The surface we are looking at belongs to the tail terminator protein. It runs from a loop, along a strand bearing exposed phenylalanines, to a helix where an aromatic ring sits among charged side chains. A 74-residue minibinder covers it with two helices.

Here is the target: MKIQELIAWIKQRAPGTYFPFMFPTTGPDACSVVTLQAGGAKDRDTGVSFPAFQVLVRGAVRDFEETEARAYAIFNTIANRKEQRIGADSVVVIYPVGSVPFFIGVDEVQRPVFSMNFNLIIRP

And here is the starting binder: SAPLRQYFMLQEAKRALARQLRQAQEEVRANRGTMSAAELAEAEQMMRWLTERLRDYSAQQVELLEEEERLRRQ

Predicted starting complex, target first:
């Protein structure tokens, strides 16, 4: 699974501004970042893989409630989906770590950031 | 483990929430005499939100420890 395929899949369901890996130094206050992680080891007997990804959601300066609402909008759209195709991958399930998006802090100019984390189970 | 990793991420989030709550409380204390009713209401709403999230994250941490214990037994 490539990061841009995952972003495209998310963006189709929760339209918005998404960047891979890190917030750019320029761009809108309200935007999101997607990070793809290797996750757990591939099952050597079945070929099933267990990658993970994180979505960070940033909002306007001190806009805690609206940024949280945006994070929930994304979370509720993608969490616990089963039998998805993302790029060439057949995804059994997308399940969250924890039960909700959570606040992780503000940046240097006081823009709030929320995090949500997901595990994937992918067929060989 | 995934539950322990999330637990520690929530611990850092709670520190961030507490800092924001302290800042909001001090701002109100220092500026109450010059704040409009609308400004005060907005600040009080933000402080209420921060307090509720601290509680919610603590409850989530309890659930994560219970899940970790269940995984260790397997």
């Amino acid at each position: 699974m490539k990061i841009q395929e995952l972003i495209a899949w998310i963006k189709q369901r929760a339209p918005g501004t998404y960047f891979p890996f890190m917030f750019p130094t320029t761009g809108p206050d309200a935007c999101s970042v997607v990070t793809l992680q290797a996750g757990g080891a591939k099952d050597r007997d079945t070929g099933v893989s267990f990658p993970a990804f994180q979505v960070l959601v940033r909002g306007a300066v001190r806009d805690f409630e609206e940024t949280e609402a945006r994070a929930y909008a994304i979370f509720n759209t993608i969490a616990n989906r089963k039998e998805q195709r993302i790029g060439a991958d057949s995804v059994v399930v997308i399940y969250p770590v924890g039960s909700v998006p959570f606040f992780i802090g503000v940046d240097e100019v006081q823009r709030p950031v929320f995090s949500m984390n997901f595990n994937l189970i992918i067929r060989p | 483990s995934a539950p322990l990793r999330q637990y520690f991420m929530l611990q850092e989030a709670k520190r961030a929430l507490a800092r924001q709550l302290r800042q909001a409380q001090e701002e109100v204390r220092a500026n109450r005499g010059t704040m409009s009713a609308a400004e005060l209401a907005e600040a009080e709403q933000m402080m209420r939100w921060l307090t509720e999230r601290l509680r919610d994250y603590s409850a989530q941490q309890v659930e994560l420890l219970e899940e970790e214990e269940r995984l260790r037994r397997q």

The binder's first helix lies along target F102 and F103, while its second reaches target F64, E65 and E68. We compare each variant with the working design, meaning the best one so far. All structures and outcomes here are computed rather than measured, with binding predicted from how a model scores the interface.

## Step 1: L10I and E27L

We begin with L10I and E27L, both in the first helix, and the result is a large predicted loss. In the starting binder, L10 rests against target F102, and E27 forms a salt bridge with target R62. The variant cannot be placed on the target with confidence, so we have no new contacts to read and cannot separate the two changes. We keep the starting design.

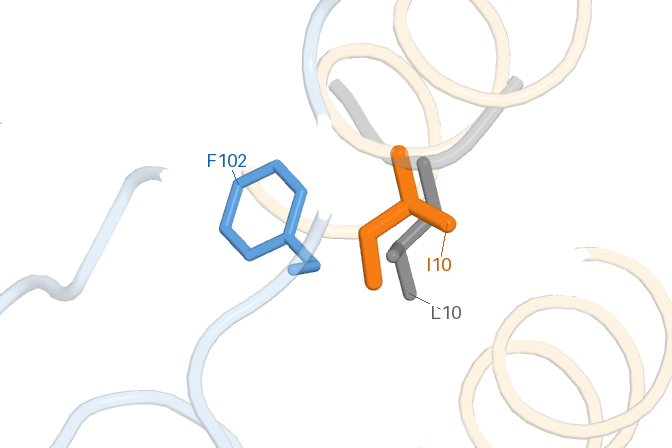
L10I near target F102, with the variant laid onto the earlier pose, the old side chain gray, the new one orange and the target blue. In every panel, a dashed line is a polar contact in that particular model; a bond that most other predictions lack is treated as absent in the text.

## Step 2: Q45R

Q45R, in the second helix, is expected to enhance affinity. The glutamine donates a hydrogen bond to target E65, whereas arginine forms a salt bridge with it. Meeting an acid with a full positive charge probably explains the gain, and R45 enters the working design.

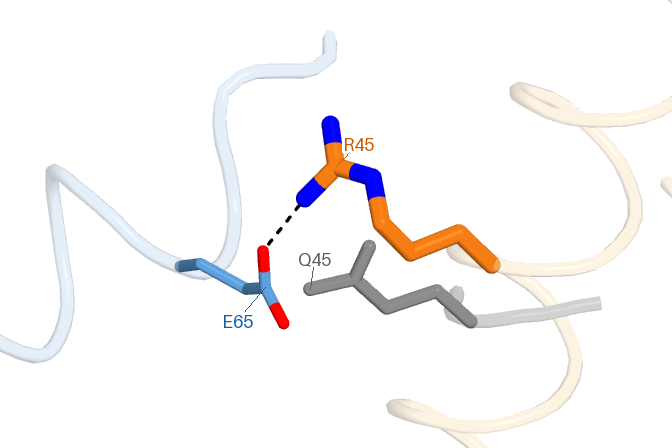
Q45R beside target E65.

## Step 3: L10F and M46R

Together, L10F and M46R are predicted to be strongly deleterious. They replace the leucine against target F102 and the methionine against target F64, and no reliable pose emerges. A bulky ring may crowd the first site, or a charge may suit the second poorly. Neither change is kept.

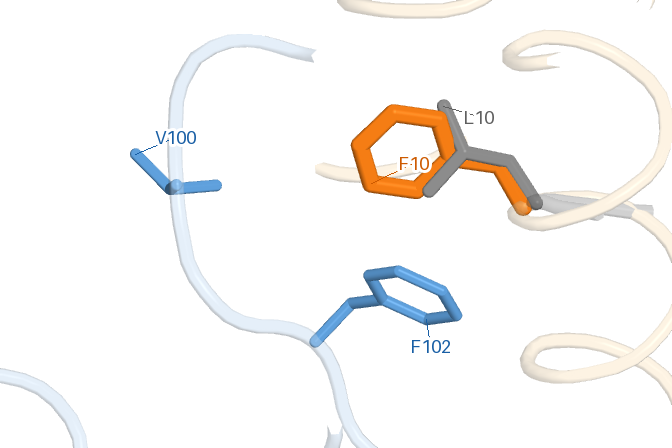
L10F, laid onto the earlier pose, with target V100 and F102.

## Step 4: Q60I

Farther along the second helix, Q60I brings a predicted gain. Glutamine only grazes S99 and V100 in the target's loop, while isoleucine settles against V100, plausibly because one branched hydrocarbon suits another. Binder A13 also comes into contact with target F102. We carry I60 forward.

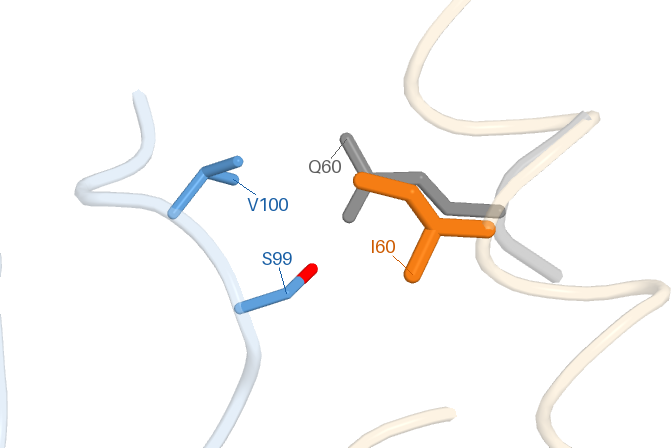
Q60I next to target S99 and V100.

## Step 5: R45Y

R45Y is far inferior by the score. Tyrosine still touches target E65, but offers a neutral hydrogen bond where arginine makes a salt bridge. As in the comparison with glutamine, positive charge seems to help here in the current design, so R45 stays.

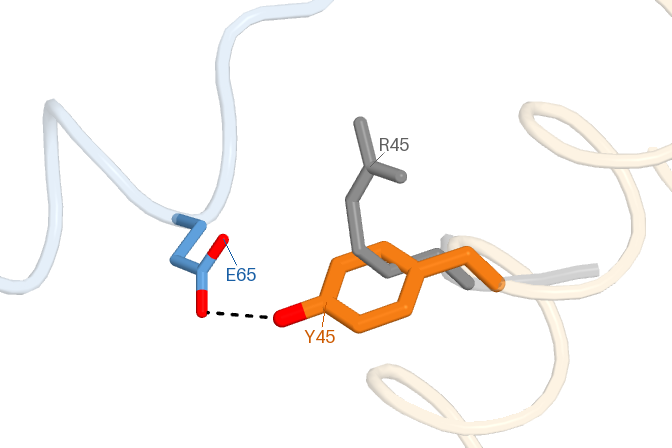
R45Y beside target E65.

## Step 6: E27R

Now a charge reversal, E27R, which is predicted to be neutral. The salt bridge to target R62 gives way to positive charges lying close together. We might expect a penalty, and the contacts do not explain its absence, though the result suggests that this bridge contributes little. The working design keeps E27.

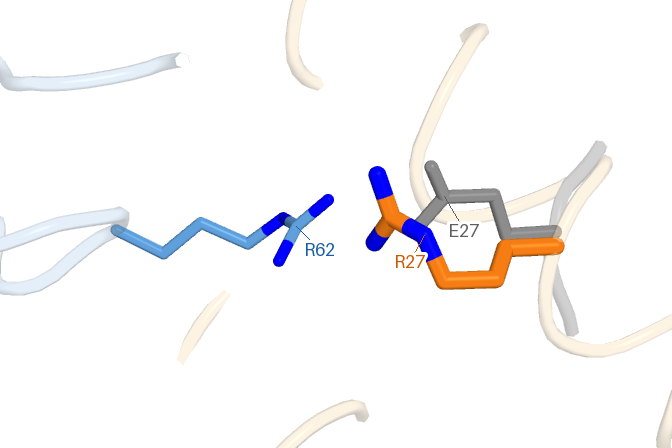
E27R near target R62.

## Step 7: Q6E

Near the binder's amino terminus, Q6E is predicted to be beneficial. Glutamine simply lies against target G98. Glutamate extends that contact to target S99 and hydrogen-bonds to both its backbone and its side chain. A carboxylate is a good acceptor for amide and hydroxyl groups, which may be why the design improves even as binder L10 loses touch with target F102. E6 is adopted.

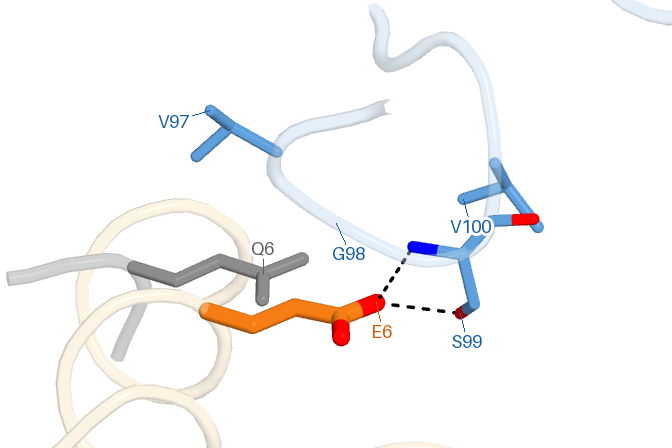
Q6E at the target loop from V97 to V100.

## Step 8: E6D

Shortening that side chain with E6D gives a large predicted loss. Aspartate bonds to the backbone of target G98, but the hydrogen bonds to S99 disappear. The charge is the same, so reach appears to matter, down to a single methylene group. We stay with glutamate.

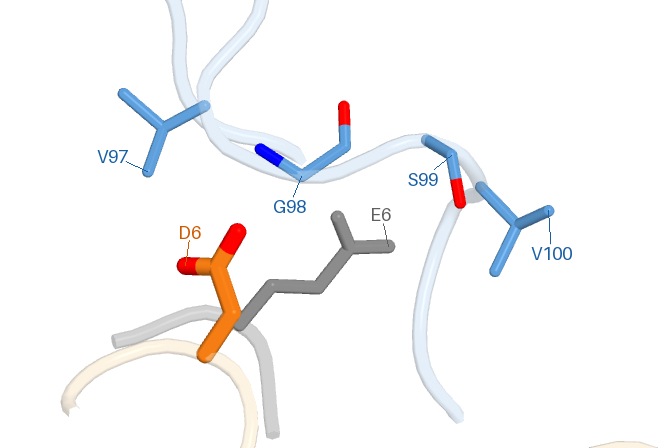
E6D with target V97, G98, S99 and V100.

## Step 9: A13L and W49K

The pair A13L and W49K is expected to reduce affinity sharply. In the working design, A13 sits against target F102, while W49 spreads across target F64, E65, E68 and F114 and hydrogen-bonds to E68. The variant has no trustworthy placement. Lysine may be a poor substitute for that broad ring, and leucine may be too big at position 13, but we cannot apportion the blame. Both are dropped.

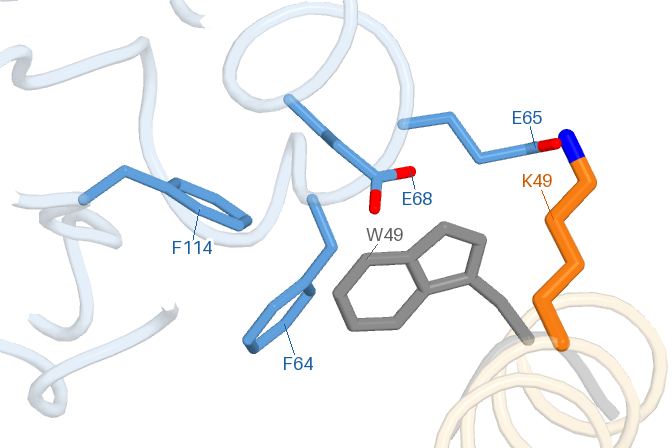
W49K, laid onto the earlier pose, among target F64, E65, E68 and F114.

## Step 10: A13S and Q20V

With A13S and Q20V in the first helix, we get a predicted gain. Serine trades alanine's contact with target F102 for a hydrogen bond to the backbone of F103. Valine meets the same target residues as glutamine, F64, F103 and V106, but matches their nonpolar character. Either change, or both, could be responsible.

The surroundings shift too. Binder E6 and L10 now touch target F102, while binder Y57 leaves that ring and bonds to the backbone of target P101. Binder R45 loses its salt bridge to target E65. Both changes join the working design.

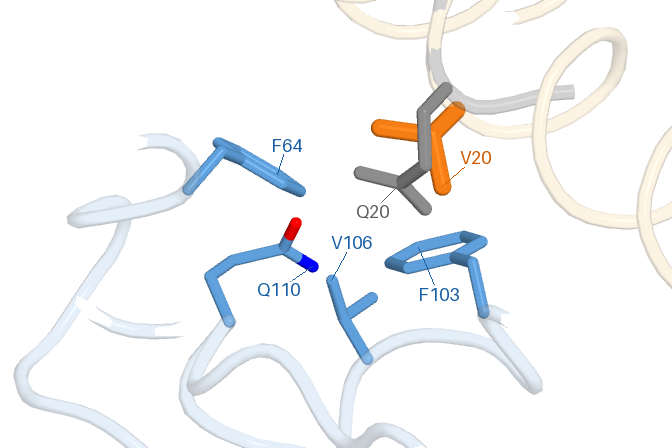
Q20V among target F64, F103, V106 and Q110.

## Step 11: M9W and W49Y

Combining M9W with W49Y is predicted to be highly deleterious. At position 9, tryptophan keeps methionine's contact with target V97 but not with F102. At position 49, tyrosine preserves the hydrogen bond to target E68, yet no longer nestles against E68 or F114. Binder E6 and L10 also come away from target F102. Poorer coverage of these aromatics is a likely cause, despite some new contacts elsewhere, though neither change is tested alone. We retain M9 and W49.

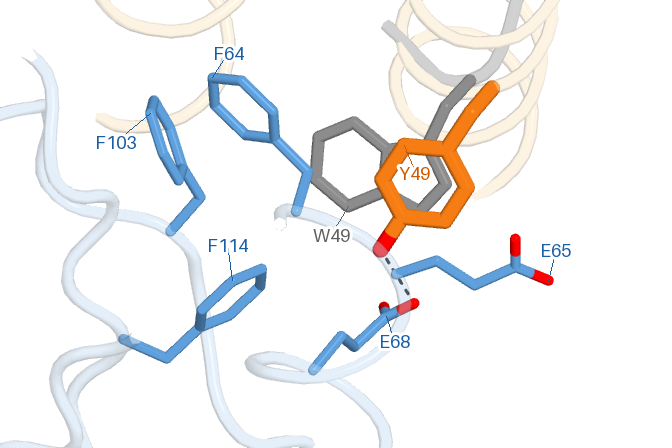
W49Y with target F64, E65, E68, F103 and F114.

## Step 12: E6L

E6L produces a large predicted loss. Leucine still reaches target F102, but it leaves G98 and S99, and its side chain cannot form hydrogen bonds. Taken with the aspartate result, this suggests that the loop rewards an acceptor of suitable length. E6 remains.

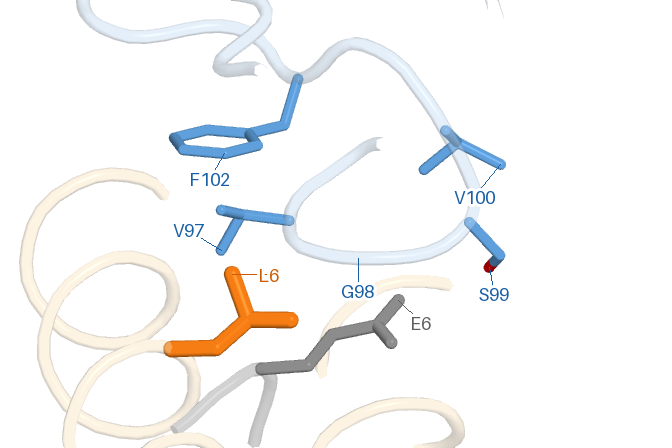
E6L beside target V97 to V100 and F102.

## Step 13: A24V and A43Y

Next come A24V and A43Y, one in each helix, and the variant is superior by the score. Neither alanine has a lasting contact with the target. Tyrosine now hydrogen-bonds to target R62, which valine just brushes, and binder Q23 gains a hydrogen bond to target Q110. The larger side chains seem to extend the interface, although their separate shares are unknown. We take both forward.

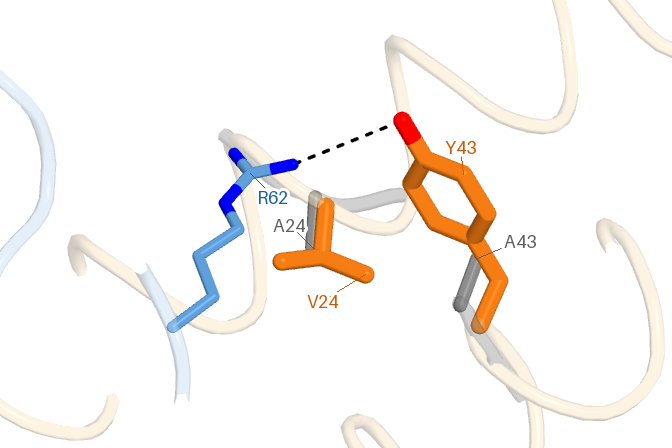
A43Y and A24V around target R62.

## Step 14: V20L

V20L is expected to reduce affinity. Leucine keeps valine's contacts with target F64 and V106 but loses F103. Nearby, binder Q23 parts from target Q110, and the salt bridge to target R62 passes from binder E27 to E42. The longer side chain may fit this patch less snugly and displace its neighbours, so valine stays.

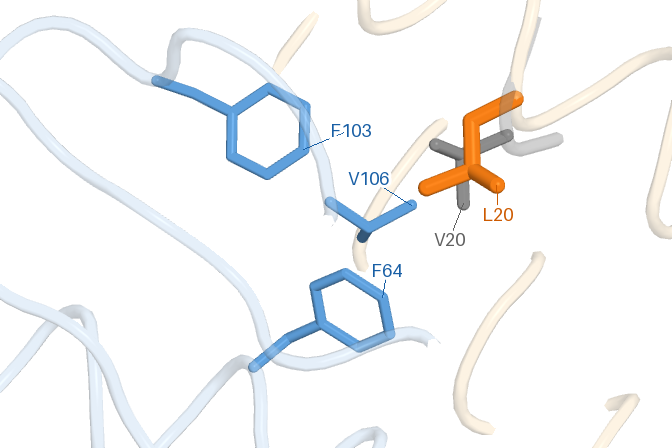
V20L among target F64, F103 and V106.

## Step 15: E6Q and A16N

The variant carrying E6Q and A16N is inferior by the score. Glutamine only skims the target loop, without the hydrogen bonds to S99. Asparagine gives up alanine's contact with target F103, instead touching G105 and bonding to the backbone of I104. Our earlier comparison of glutamine and glutamate makes position 6 a likely contributor, while the effect of N16 remains open. The working design is unchanged.

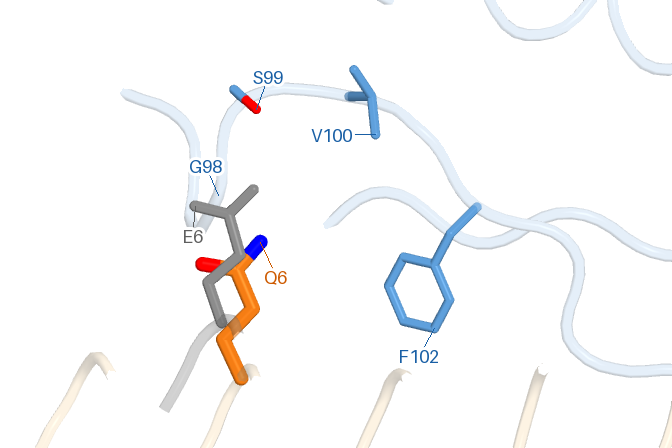
E6Q with target G98, S99, V100 and F102.

## Step 16: E6Q and E27Y

Pairing E6Q with E27Y leads to a large predicted loss. Glutamine touches target G98 but again lacks the bonds to S99. Tyrosine gives up the salt bridge to target R62 and finds no stable partner. Since arginine is tolerated at position 27, the missing bridge alone is an unlikely explanation, and the contacts do not fully account for the size of the drop. We keep both glutamates.

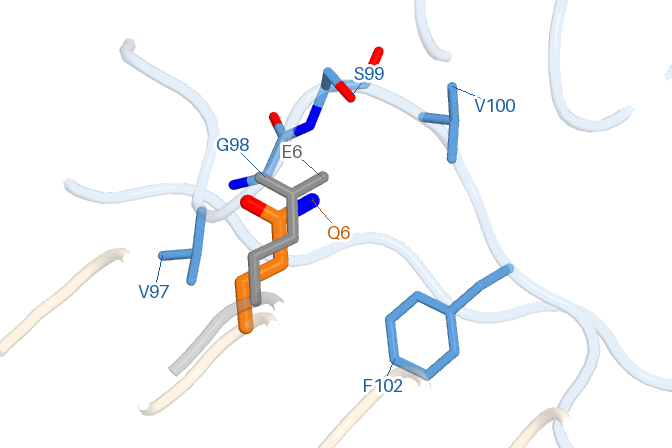
E6Q alongside target V97 to V100 and F102.

## Step 17: R53Y

In the second helix, R53Y is predicted to be deleterious. Tyrosine still lies against target E68 and adds contact with F114, but arginine's salt bridge to E68 is gone, as is the hydrogen bond from binder W49 to the same acid. The extra nonpolar contact apparently does not make up for those polar partners. R53 is retained.

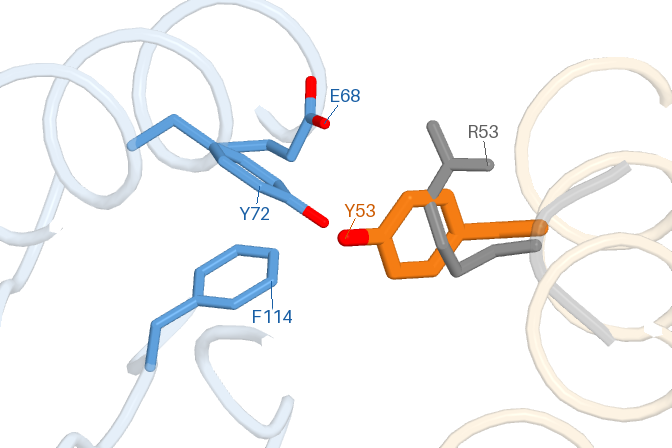
R53Y with target E68, Y72 and F114.

## The resulting design and what the target favors

The best design overall is the one from step 13, which carries Q6E, A13S, Q20V, A24V, A43Y, Q45R and Q60I. It is far superior to the start by the score, and its interface is predicted with confidence.

Its sequence is: SAPLREYFMLQESKRALARVLRQVQEEVRANRGTMSAAELAEYERMMRWLTERLRDYSAIQVELLEEEERLRRQ

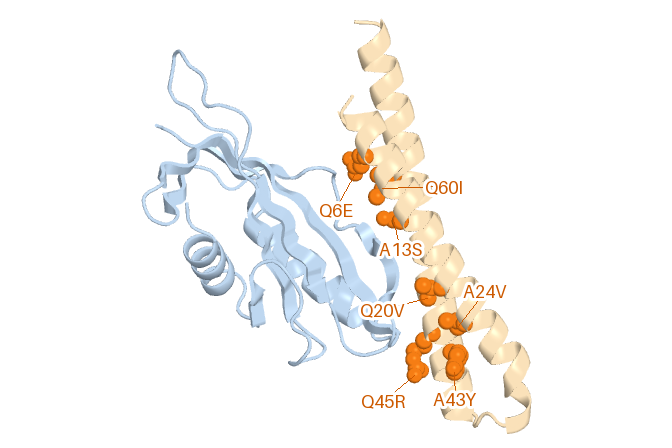
The whole final complex, with the target pale blue, the binder pale orange and the side chains that differ from the start as orange spheres.

So what does this target want? The predictions favor a closely fitted nonpolar core: binder M9 and L10 on target F102, and binder A16, L17 and V20 around target F103. Beside these, the binder's broad W49 ring covers target F64 and F114, and its I60 meets target V100.

Around that core, they favor well-placed polar groups. The clearest cases are glutamate at binder position 6, reaching target S99, and arginine at 53, pairing with target E68. Binder S13 and Y57 offer hydroxyls to the target's backbone, while Y43 and Q23 engage target R62 and Q110, though none of these is tested alone. Arginine is the preferred residue tried at 45, even though its salt bridge does not persist, and the charge at 27 seems to matter little.

The predictions argue against shortening or neutralizing the binder's E6, enlarging V20 to leucine, or replacing R45 or R53 with tyrosine. Treat its L10 and W49 with care as well: every variant that alters either, always alongside another change, shows a large predicted loss.